# Mutating a minibinder against the tail terminator of Corynebacterium aquilae

Target, the Corynebacterium aquilae tail terminator (possibly one domain of it): MTLGMRLVEQHFRTQHPGVMVTHKVPKPRPQTFVRIDQGAAQPVDLVIDRSLVIVQVYAPSLQAAFLLADELRTTMRSIDADCADVFGWVEQAGPQEWADPDLRDTARVQFTGHLYHDNRE

Starting minibinder: MSNAEELFELSKFKINKAADLQSRKFVQASAKLFRRVKGYFTPDQKRELIALAKEQLAAIPGPSPELRQAFEDLIQEIREAI

The two are predicted to dock like this:
């Protein structure tokens, strides 16, 4: 699990303690959970990285997935104020349906953004 | 875009965000970024950040004293780094 994923996971767990947050699909799979993934990361100076963070919300219905995704999207707005190691969050794509072809009974909504964070371990 | 240019654009984004949210906390987050990256900025870029912060504060209708003070503190911190 990358540092950018860990920072987002920790922020979500702090702000949404009743929500299952993970980087893998759990087994057994809960009806509702949030998966955090990371695309490309690149340094913007010696100690700051910009990481593409991908947030995927799984829920029993599309309405439930969008509602939780909107809450988490709003929660990301505060990460740079609340986390010492985060310097910015710039949304790239807002919540949109992103069906998982392997999970036919589950809705999935995704949003993405760039996380500017300290790259120190 | 160079890394320095990207960090400058991020700095402007965060000042605008702090003003849009009318939030002392986000003004302080902008100061946190500035302290970290100010060495990449020219004096003219620092003056541009000051001008932006002043413009944004002026556009807020009836800011709280705490919010006003946070913007003034940010402006002074940037000025001292010139």
């Amino acid at each position: 699990m990358t540092l950018g994923m860990r920072l987002v996971e920790q922020h979500f767990r702090t702000q949404h303690p009743g929500v299952m947050v993970t980087h893998k699909v759990p087994k057994p799979r809960p009806q509702t959970f949030v998966r955090i993934d990371q695309g490309a990361a690149q340094p913007v100076d010696l100690v700051i990285d910009r990481s593409l963070v991908i947030v995927q919300v799984y829920a029993p219905s599309l309405q439930a997935a969008f509602l939780l995704a909107d809450e988490l999207r709003t929660t990301m707005r505060s990460i740079d104020a609340d986390c010492a190691d985060v310097f910015g969050w710039v949304e790239q794509a807002g919540p949109q349906e992103w069906a998982d072809p392997d999970l036919r009974d589950t809705a999935r909504v995704q949003f993405t953004g760039h996380l500017y964070h300290d790259n120190r371990e | 875009m160079s890394n320095a240019e990207e960090l400058f654009e991020l700095s402007k984004f965060k000042i605008n965000k702090a003003a849009d949210l009318q939030s002392r906390k986000f003004v302080q987050a902008s100061a946190k970024l500035f302290r970290r990256v100010k060495g990449y900025f020219t004096p003219d870029q620092k003056r541009e950040l000051i001008a932006l912060a002043k413009e944004q504060l002026a556009a807020i209708p009836g800011p709280s004293p705490e919010l006003r003070q946070a913007f003034e503190d940010l402006i002074q911190e940037i000025r001292e780094a010139i």

All structures and binding outcomes here come from computation, and none was measured in an experiment.

## 1. Binder positions 26 and 54

Phe26Asp/Lys54Glu improved predicted binding over the starting design. In binder helix 2, Phe26 had rested against target Arg77, Ser78 and Ala81. The smaller Asp26 gave up those contacts and sat near the like charge of target Asp80, while binder Tyr40 lost its hydrogen bond to target Asp45. Position 54, in helix 3, made no lasting target contact with either side chain. The contacts did not explain the gain, but both mutations were carried forward as the running best.

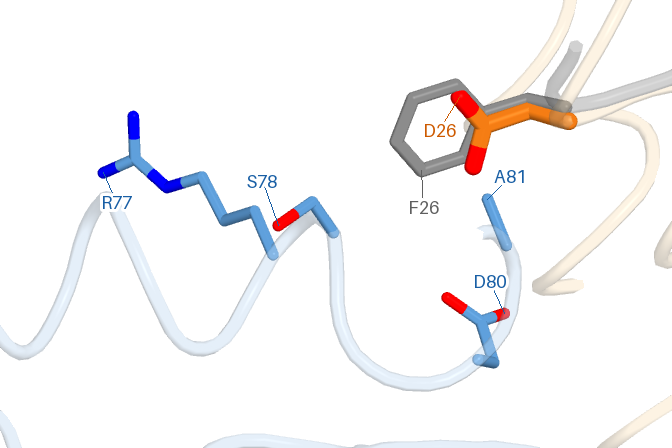
Phe26Asp near target Arg77, Ser78, Asp80 and Ala81, with the old side chain gray, the new one orange and target residues blue. Each close-up shows one of several predicted models, with close polar atoms joined by dashes; the text counts only contacts that most of the models share.

## 2. Binder positions 10 and 37

Leu10Tyr/Val37Tyr scored below the running best. Leu10, in helix 1, had touched target Tyr116; Tyr10 instead lay along target Gly88, Trp89 and Val90, hydrogen bonding to Asp80 and the Trp89 backbone. In helix 2, Val37 had only grazed the target, whereas Tyr37 reached its Ile48, Phe87 and Tyr116. The binder shifted, and its Asn3 and Phe13 lost their packing against target Val44 and Val90. The added bulk may have displaced an arrangement that already fitted.

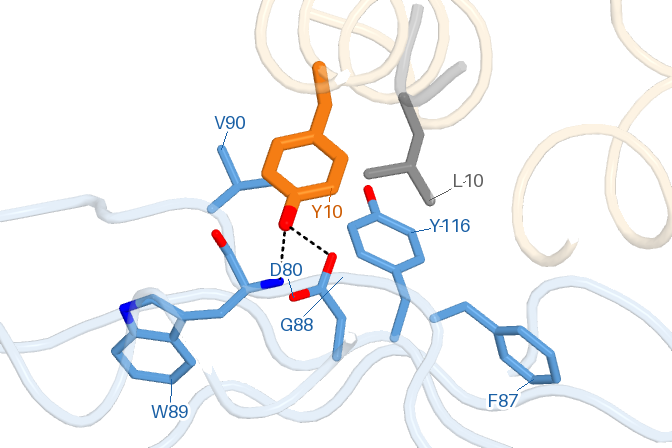
Leu10Tyr with target Asp80, Phe87, Gly88, Trp89, Val90 and Tyr116.

## 3. Binder positions 29 and 33

Ala29Asn/Leu33Val, both in helix 2, greatly reduced predicted binding. Val33 still touched target Phe87, as leucine had. Asn29 traded alanine's contact with target Ala81 for a hydrogen bond to the Asp80 backbone, and binder Lys32 lost its bonds to the backbone of target Asp80, Cys83 and Val86. The larger residue at 29 may have crowded the lysine out, though the valine could also have contributed.

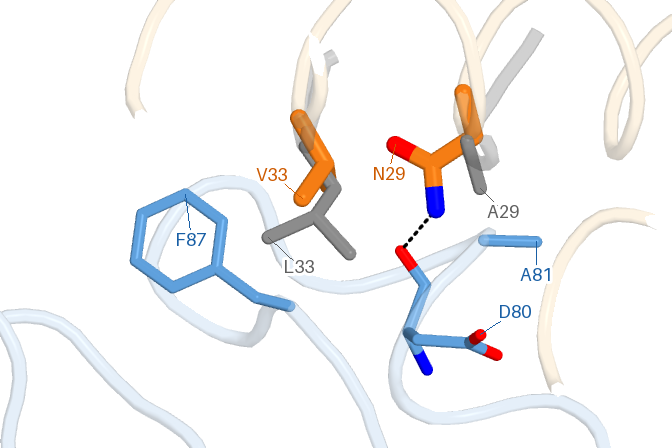
Ala29Asn/Leu33Val with target Asp80, Ala81 and Phe87.

## 4. Binder position 32

Lys32Arg gave a better predicted binder and became the running best. From helix 2, the lysine had touched target Phe87 and hydrogen bonded to the backbone of Asp80, Cys83, Ala84 and Val86. Arginine kept only the Asp80 bond in this model, so the contacts did not account for the improvement. Its broad guanidinium group may nevertheless suit the backbone carbonyls exposed where a target helix ends.

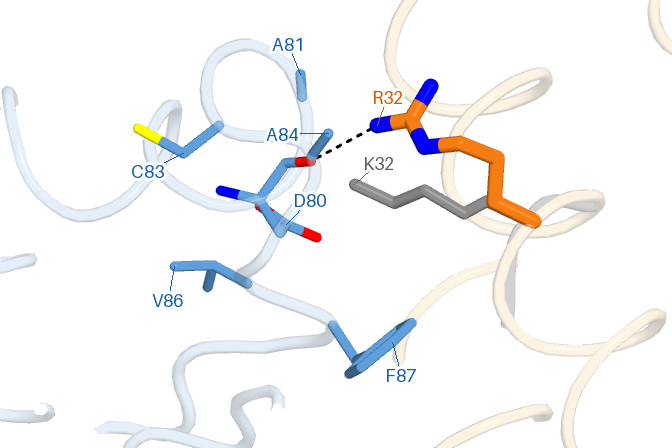
Lys32Arg with target Asp80, Ala81, Cys83, Ala84, Val86 and Phe87.

## 5. Binder positions 6 and 13

Glu6Trp/Phe13Ala, both in helix 1, was predicted to destabilize the complex severely. Glu6 had formed a salt bridge with target Arg50 and a hydrogen bond with Tyr116, lying against both. Tryptophan kept only nonpolar contact with Tyr116. Ala13 no longer reached target Val90, which the phenylalanine had covered. Losing a charge pair and a hydrophobic contact together probably outweighed the hydrogen bonds gained in helix 2.

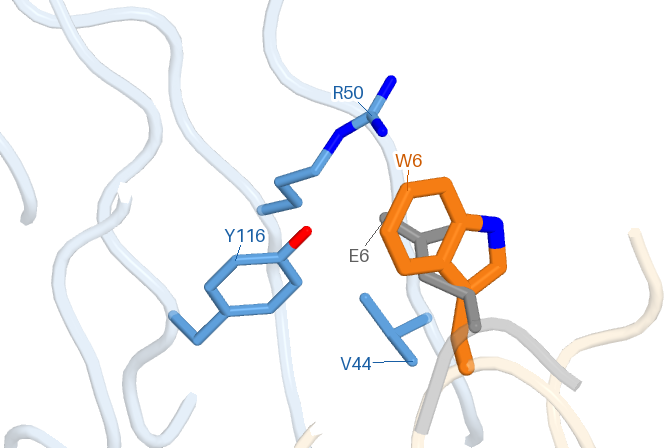
Glu6Trp with target Val44, Arg50 and Tyr116.

## 6. Binder positions 6 and 26

Glu6Arg/Asp26Phe scored far below the running best. Arg6 put a positive charge beside target Arg50, replacing the salt bridge with likely repulsion, and lost the hydrogen bond to Tyr116. Phe26 recovered its original contacts with target Arg77, Ser78 and Ala81. The charge reversal was the more obvious suspect, but the return to phenylalanine also undid part of an earlier predicted gain.

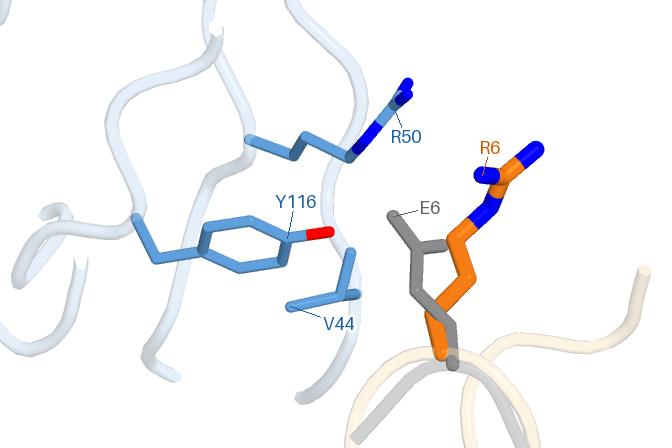
Glu6Arg with target Val44, Arg50 and Tyr116.

## 7. Binder positions 10 and 36

Predicted binding fell with Leu10Phe/Arg36Ile. Phe10 kept leucine's contact with target Tyr116 and spread onto Phe87, Gly88 and Val90. In helix 2, Ile36 touched target Ile48 and Phe87 but could not replace arginine's salt bridge with Asp118. The bridge from binder Lys25 to target Asp82 also disappeared. Extra hydrophobic contact apparently did not compensate for the missing charge pairs.

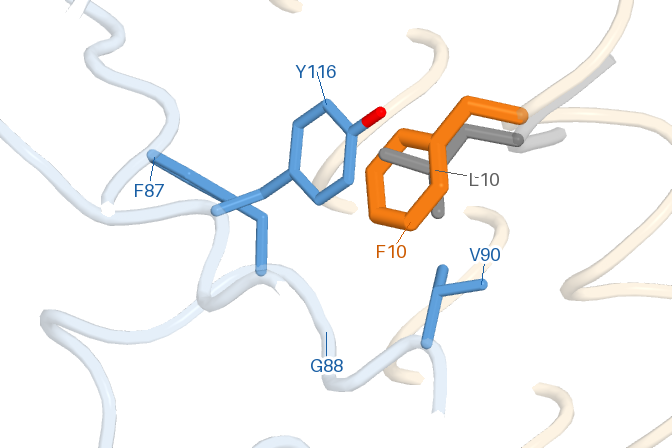
Leu10Phe with target Phe87, Gly88, Val90 and Tyr116.

## 8. Binder positions 14 and 40

Lys14Ala/Tyr40His was predicted to stabilize the complex, and both mutations entered the running best. Alanine, in helix 1, gave up the lysine's salt bridge with target Asp80 and its packing and backbone hydrogen bond at Phe87. In helix 2, His40 hydrogen bonded to target Asp45, which Tyr40 had merely touched. Binder Lys17, Asp26 and Ala29 also gained contacts with target Arg77, Ser78 and Asp80, respectively. Removing the long lysine may have let these neighbors settle closer, but neither mutation was tested alone.

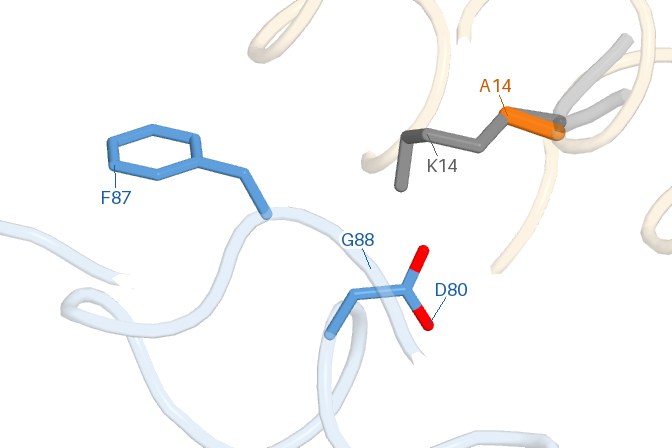
Lys14Ala with target Asp80, Phe87 and Gly88.

## 9. Binder positions 10 and 29

Leu10Met/Ala29Pro was a much poorer predicted binder. Met10 still met target Tyr116, and Pro29 still met target Asp80 and Ala81, so the contacts offered no explanation. Proline lacks the amide hydrogen needed within a helix and may have strained helix 2. The more flexible methionine could have carried a cost too.

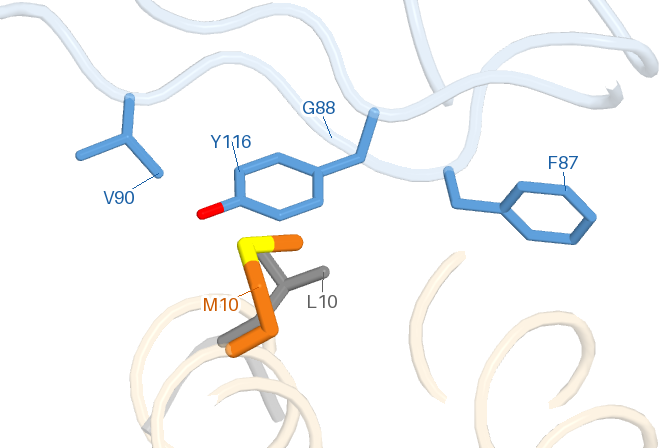
Leu10Met with target Phe87, Gly88, Val90 and Tyr116.

## 10. Binder positions 29 and 33

With Ala29Glu/Leu33Ile, predicted binding dropped sharply. Ile33 preserved the contact with target Phe87. Glu29 remained against target Asp80 and Ala81 but brought a negative charge close to the aspartate. Binder Asp20 lost its salt bridge with target Arg77, and binder Asp26 its hydrogen bond with target Ser78. Both size and charge probably made glutamate a poor fit where alanine had sat closely.

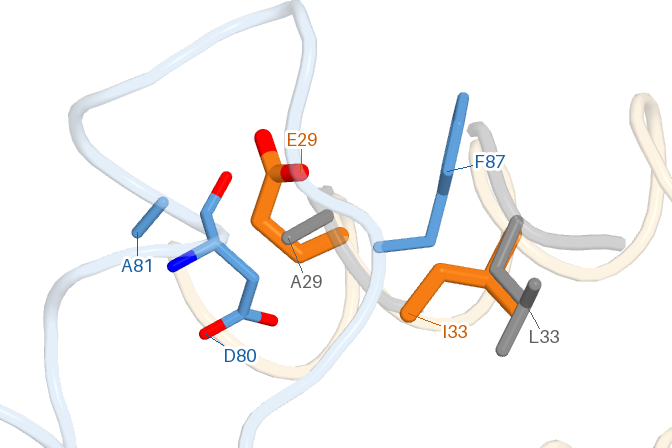
Ala29Glu/Leu33Ile with target Asp80, Ala81 and Phe87.

## 11. Binder position 10

Leu10Glu alone scored far below the running best. Where leucine had simply touched target Tyr116, glutamate formed a salt bridge with Arg50 and hydrogen bonds with Gln92, His114 and Tyr116. The binder moved, however, and its Glu6 lost the hydrogen bond to target Tyr116 and the packing against Arg50. The new carboxylate may have competed with Glu6 while paying to shed its water. More polar contacts did not mean better predicted binding.

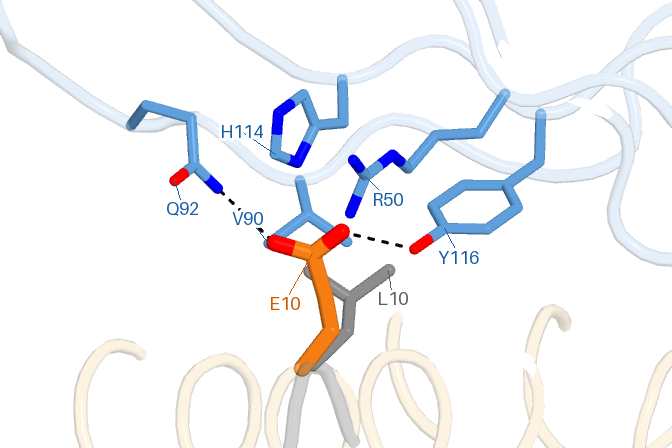
Leu10Glu with target Arg50, Val90, Gln92, His114 and Tyr116, the old binder laid onto the new pose.

## 12. Binder positions 6 and 40

Glu6Trp/His40Tyr reduced predicted binding. Tyr40 kept histidine's hydrogen bond to target Asp45 and added packing there. Trp6 leaned against target Arg50, without glutamate's salt bridge or its hydrogen bond to Tyr116. Since position 40 retained its partner, the lost polar contacts at position 6 were the likelier cause.

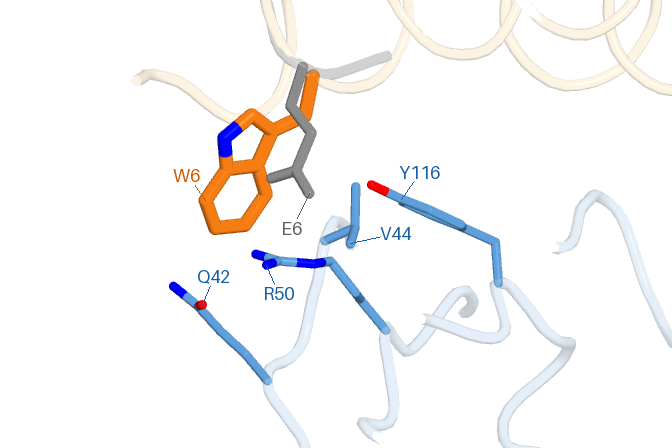
Glu6Trp with target Gln42, Val44, Arg50 and Tyr116.

## 13. Binder positions 6 and 36

Glu6Arg/Arg36Ala scored far below the running best. The binder could not be placed reliably, so its new contacts were unknown. Glu6 had paired with target Arg50, and Arg36 with target Asp118 while lying across Ile48 and Phe87. Removing salt bridges from both helices at once may have left too little to orient the binder.

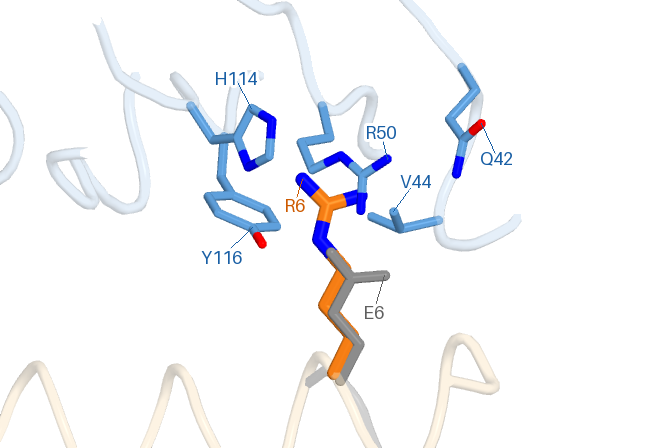
Glu6Arg with target Gln42, Val44, Arg50, His114 and Tyr116, the mutant laid onto the earlier design's pose.

## 14. Binder positions 20 and 62

Asp20Glu/Gly62Asn left predicted binding essentially unchanged, and the running best stayed. In helix 1, the longer glutamate preserved aspartate's salt bridge with target Arg77, suggesting that either acid could serve. Position 62, in a loop, had no persistent target contact before or after.

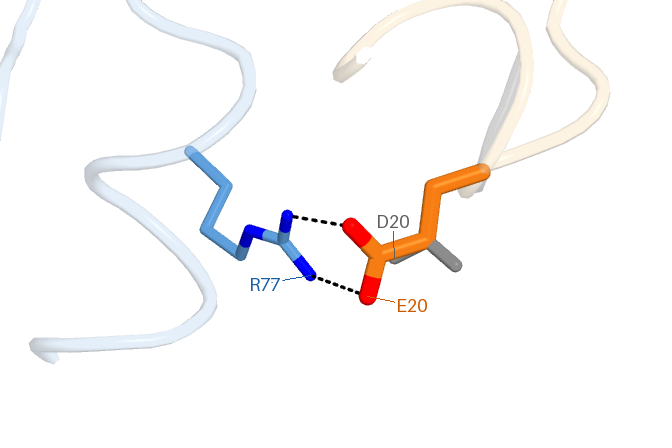
Asp20Glu with target Arg77.

## 15. Binder position 13

Phe13His scored about level with the running best and was not carried forward. Histidine lay against target Val90 just as phenylalanine had. This contact seemed to tolerate a smaller, more polar ring.

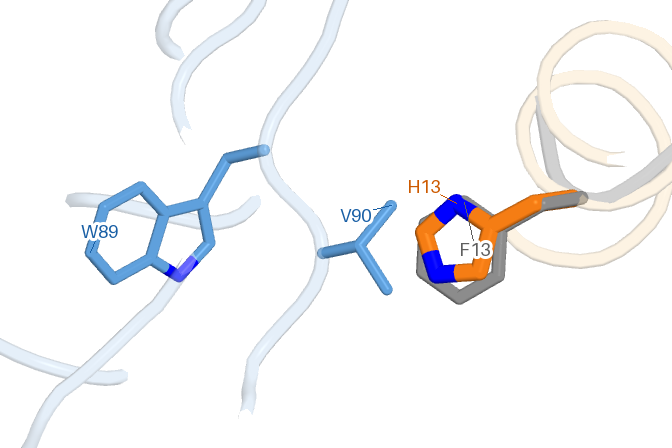
Phe13His with target Trp89 and Val90.

## 16. Binder positions 20 and 25

Asp20Pro/Lys25Leu made a poorer predicted binder. Pro20 lost the salt bridge with target Arg77, and binder Lys17 and Leu21 stopped packing against that arginine. In helix 2, Lys25 had touched target Ala81 and paired with Asp82, whereas leucine only brushed Ala81. Both mutations removed a complementary charge, which probably loosened the hold on this target helix.

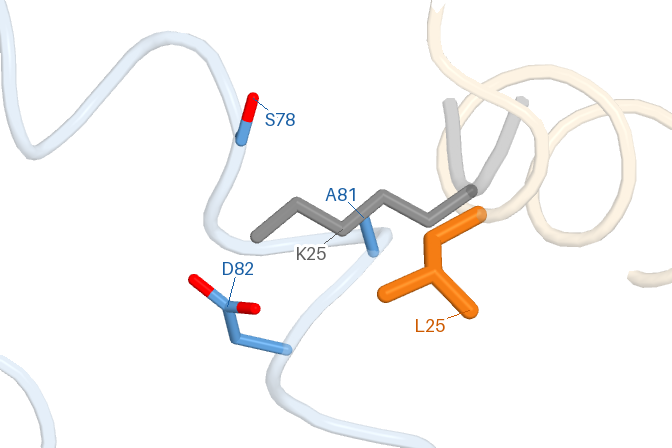
Lys25Leu with target Ser78, Ala81 and Asp82.

## 17. Binder positions 20 and 29

Asp20Asn/Ala29Lys was predicted to destabilize the complex greatly. Neutral Asn20 no longer held target Arg77. Lys29 exchanged alanine's close packing for hydrogen bonds to the backbone of target Asp80, Cys83 and Val86, and binder Arg32 lost its own bond to Asp80. The two positive side chains may have competed for one site, although the missing salt bridge could also have mattered.

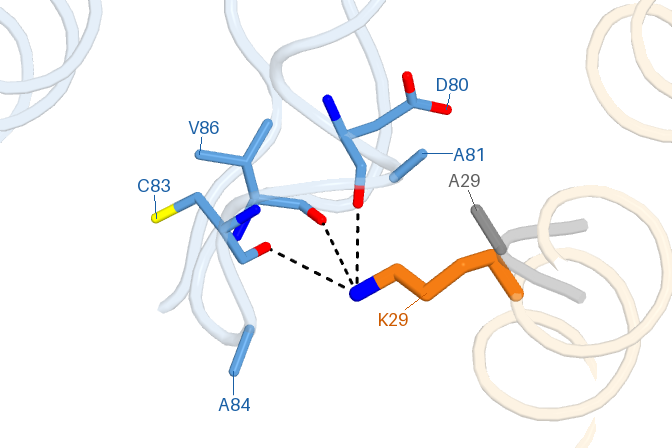
Ala29Lys with target Asp80, Ala81, Cys83, Ala84 and Val86.

## 18. Binder positions 3 and 6

Asn3Tyr/Glu6His lowered predicted binding. Near the start of helix 1, Tyr3 spread over target Pro43, Val44 and Asp45 but lacked asparagine's hydrogen bond to the Val44 backbone. His6 hardly reached target Arg50 and Tyr116, both of which glutamate had engaged. The wider aromatic contact apparently could not replace these polar interactions.

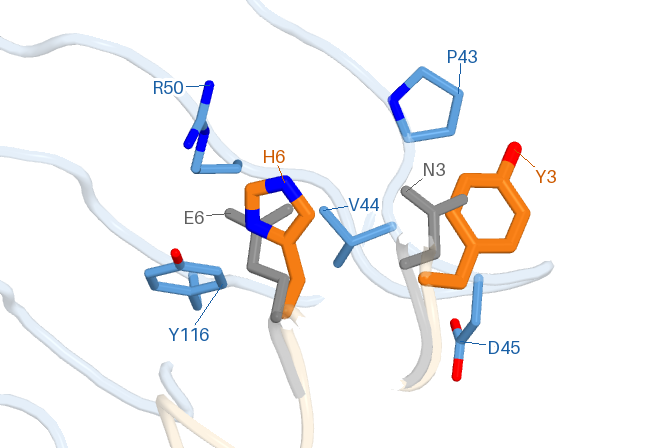
Asn3Tyr/Glu6His with target Pro43, Val44, Asp45, Arg50 and Tyr116.

## 19. Binder positions 10 and 32

Leu10Met/Arg32Leu reduced predicted binding by a wide margin. Methionine again kept the contact with target Tyr116. In the running best, Arg32 had touched target Ala84 and hydrogen bonded to the backbone of Asp80, Cys83 and Val86. Leucine, with no side-chain donor, made no lasting contact, and binder Asp20 also lost its bridge to target Arg77. The lost backbone bonds were a plausible cause, though methionine was never tested alone.

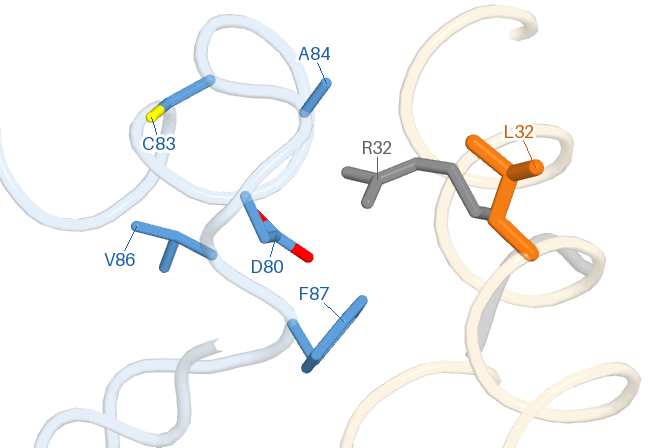
Arg32Leu with target Asp80, Cys83, Ala84, Val86 and Phe87.

## What the predictions favor against this target

The best design was mutant 8, carrying Lys14Ala/Phe26Asp/Lys32Arg/Tyr40His/Lys54Glu. It scored far above the starting design, with a confidently predicted interface.

Final sequence: MSNAEELFELSKFAINKAADLQSRKDVQASARLFRRVKGHFTPDQKRELIALAEEQLAAIPGPSPELRQAFEDLIQEIREAI

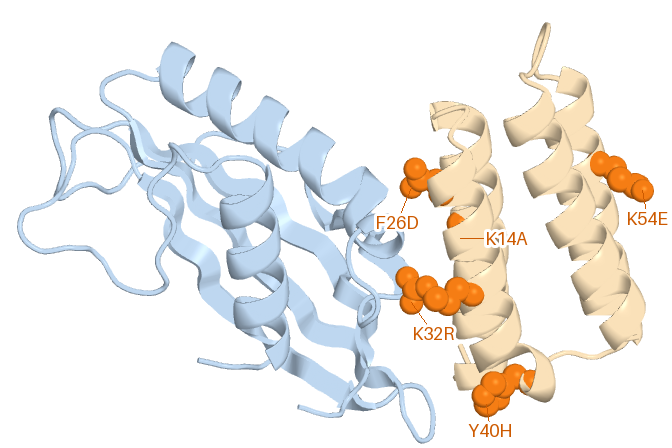
The final complex, with the target pale blue, the binder pale orange and side chains that differ from the start as orange spheres.

Binder helices 1 and 2 carried the interface. Along the target's strands, the predictions favored Glu6 facing target Arg50 and Tyr116, a compact hydrophobic Leu10 against Tyr116, and either phenylalanine or histidine at binder position 13 over Val90. Binder Leu33 and Arg36 covered target Phe87, with the arginine also reaching Asp118. Binder Asn3 and His40 supplied hydrogen bonds to the target loop at Val44 and Asp45.

Along the target's helix, the favored arrangement had an acid at binder position 20 for target Arg77, and binder Lys17 and Lys25 for target Asp80 and Asp82. A small Ala29 sat close to this helix, while Arg32 donated hydrogen bonds to the backbone at its end. Of the retained mutations, only Lys32Arg was tested alone; the others were supported only as pairs.

The predictions argued against removing or reversing the charge at binder position 6, putting an acid at 10, enlarging 29, stripping the charged side chains from 32 or 36, and introducing proline into the binding helices. Most of this evidence came from double mutants, so individual causes remained inferences. Overall, the predictions favored preserving matched charges and close fit over adding contacts that displaced existing ones.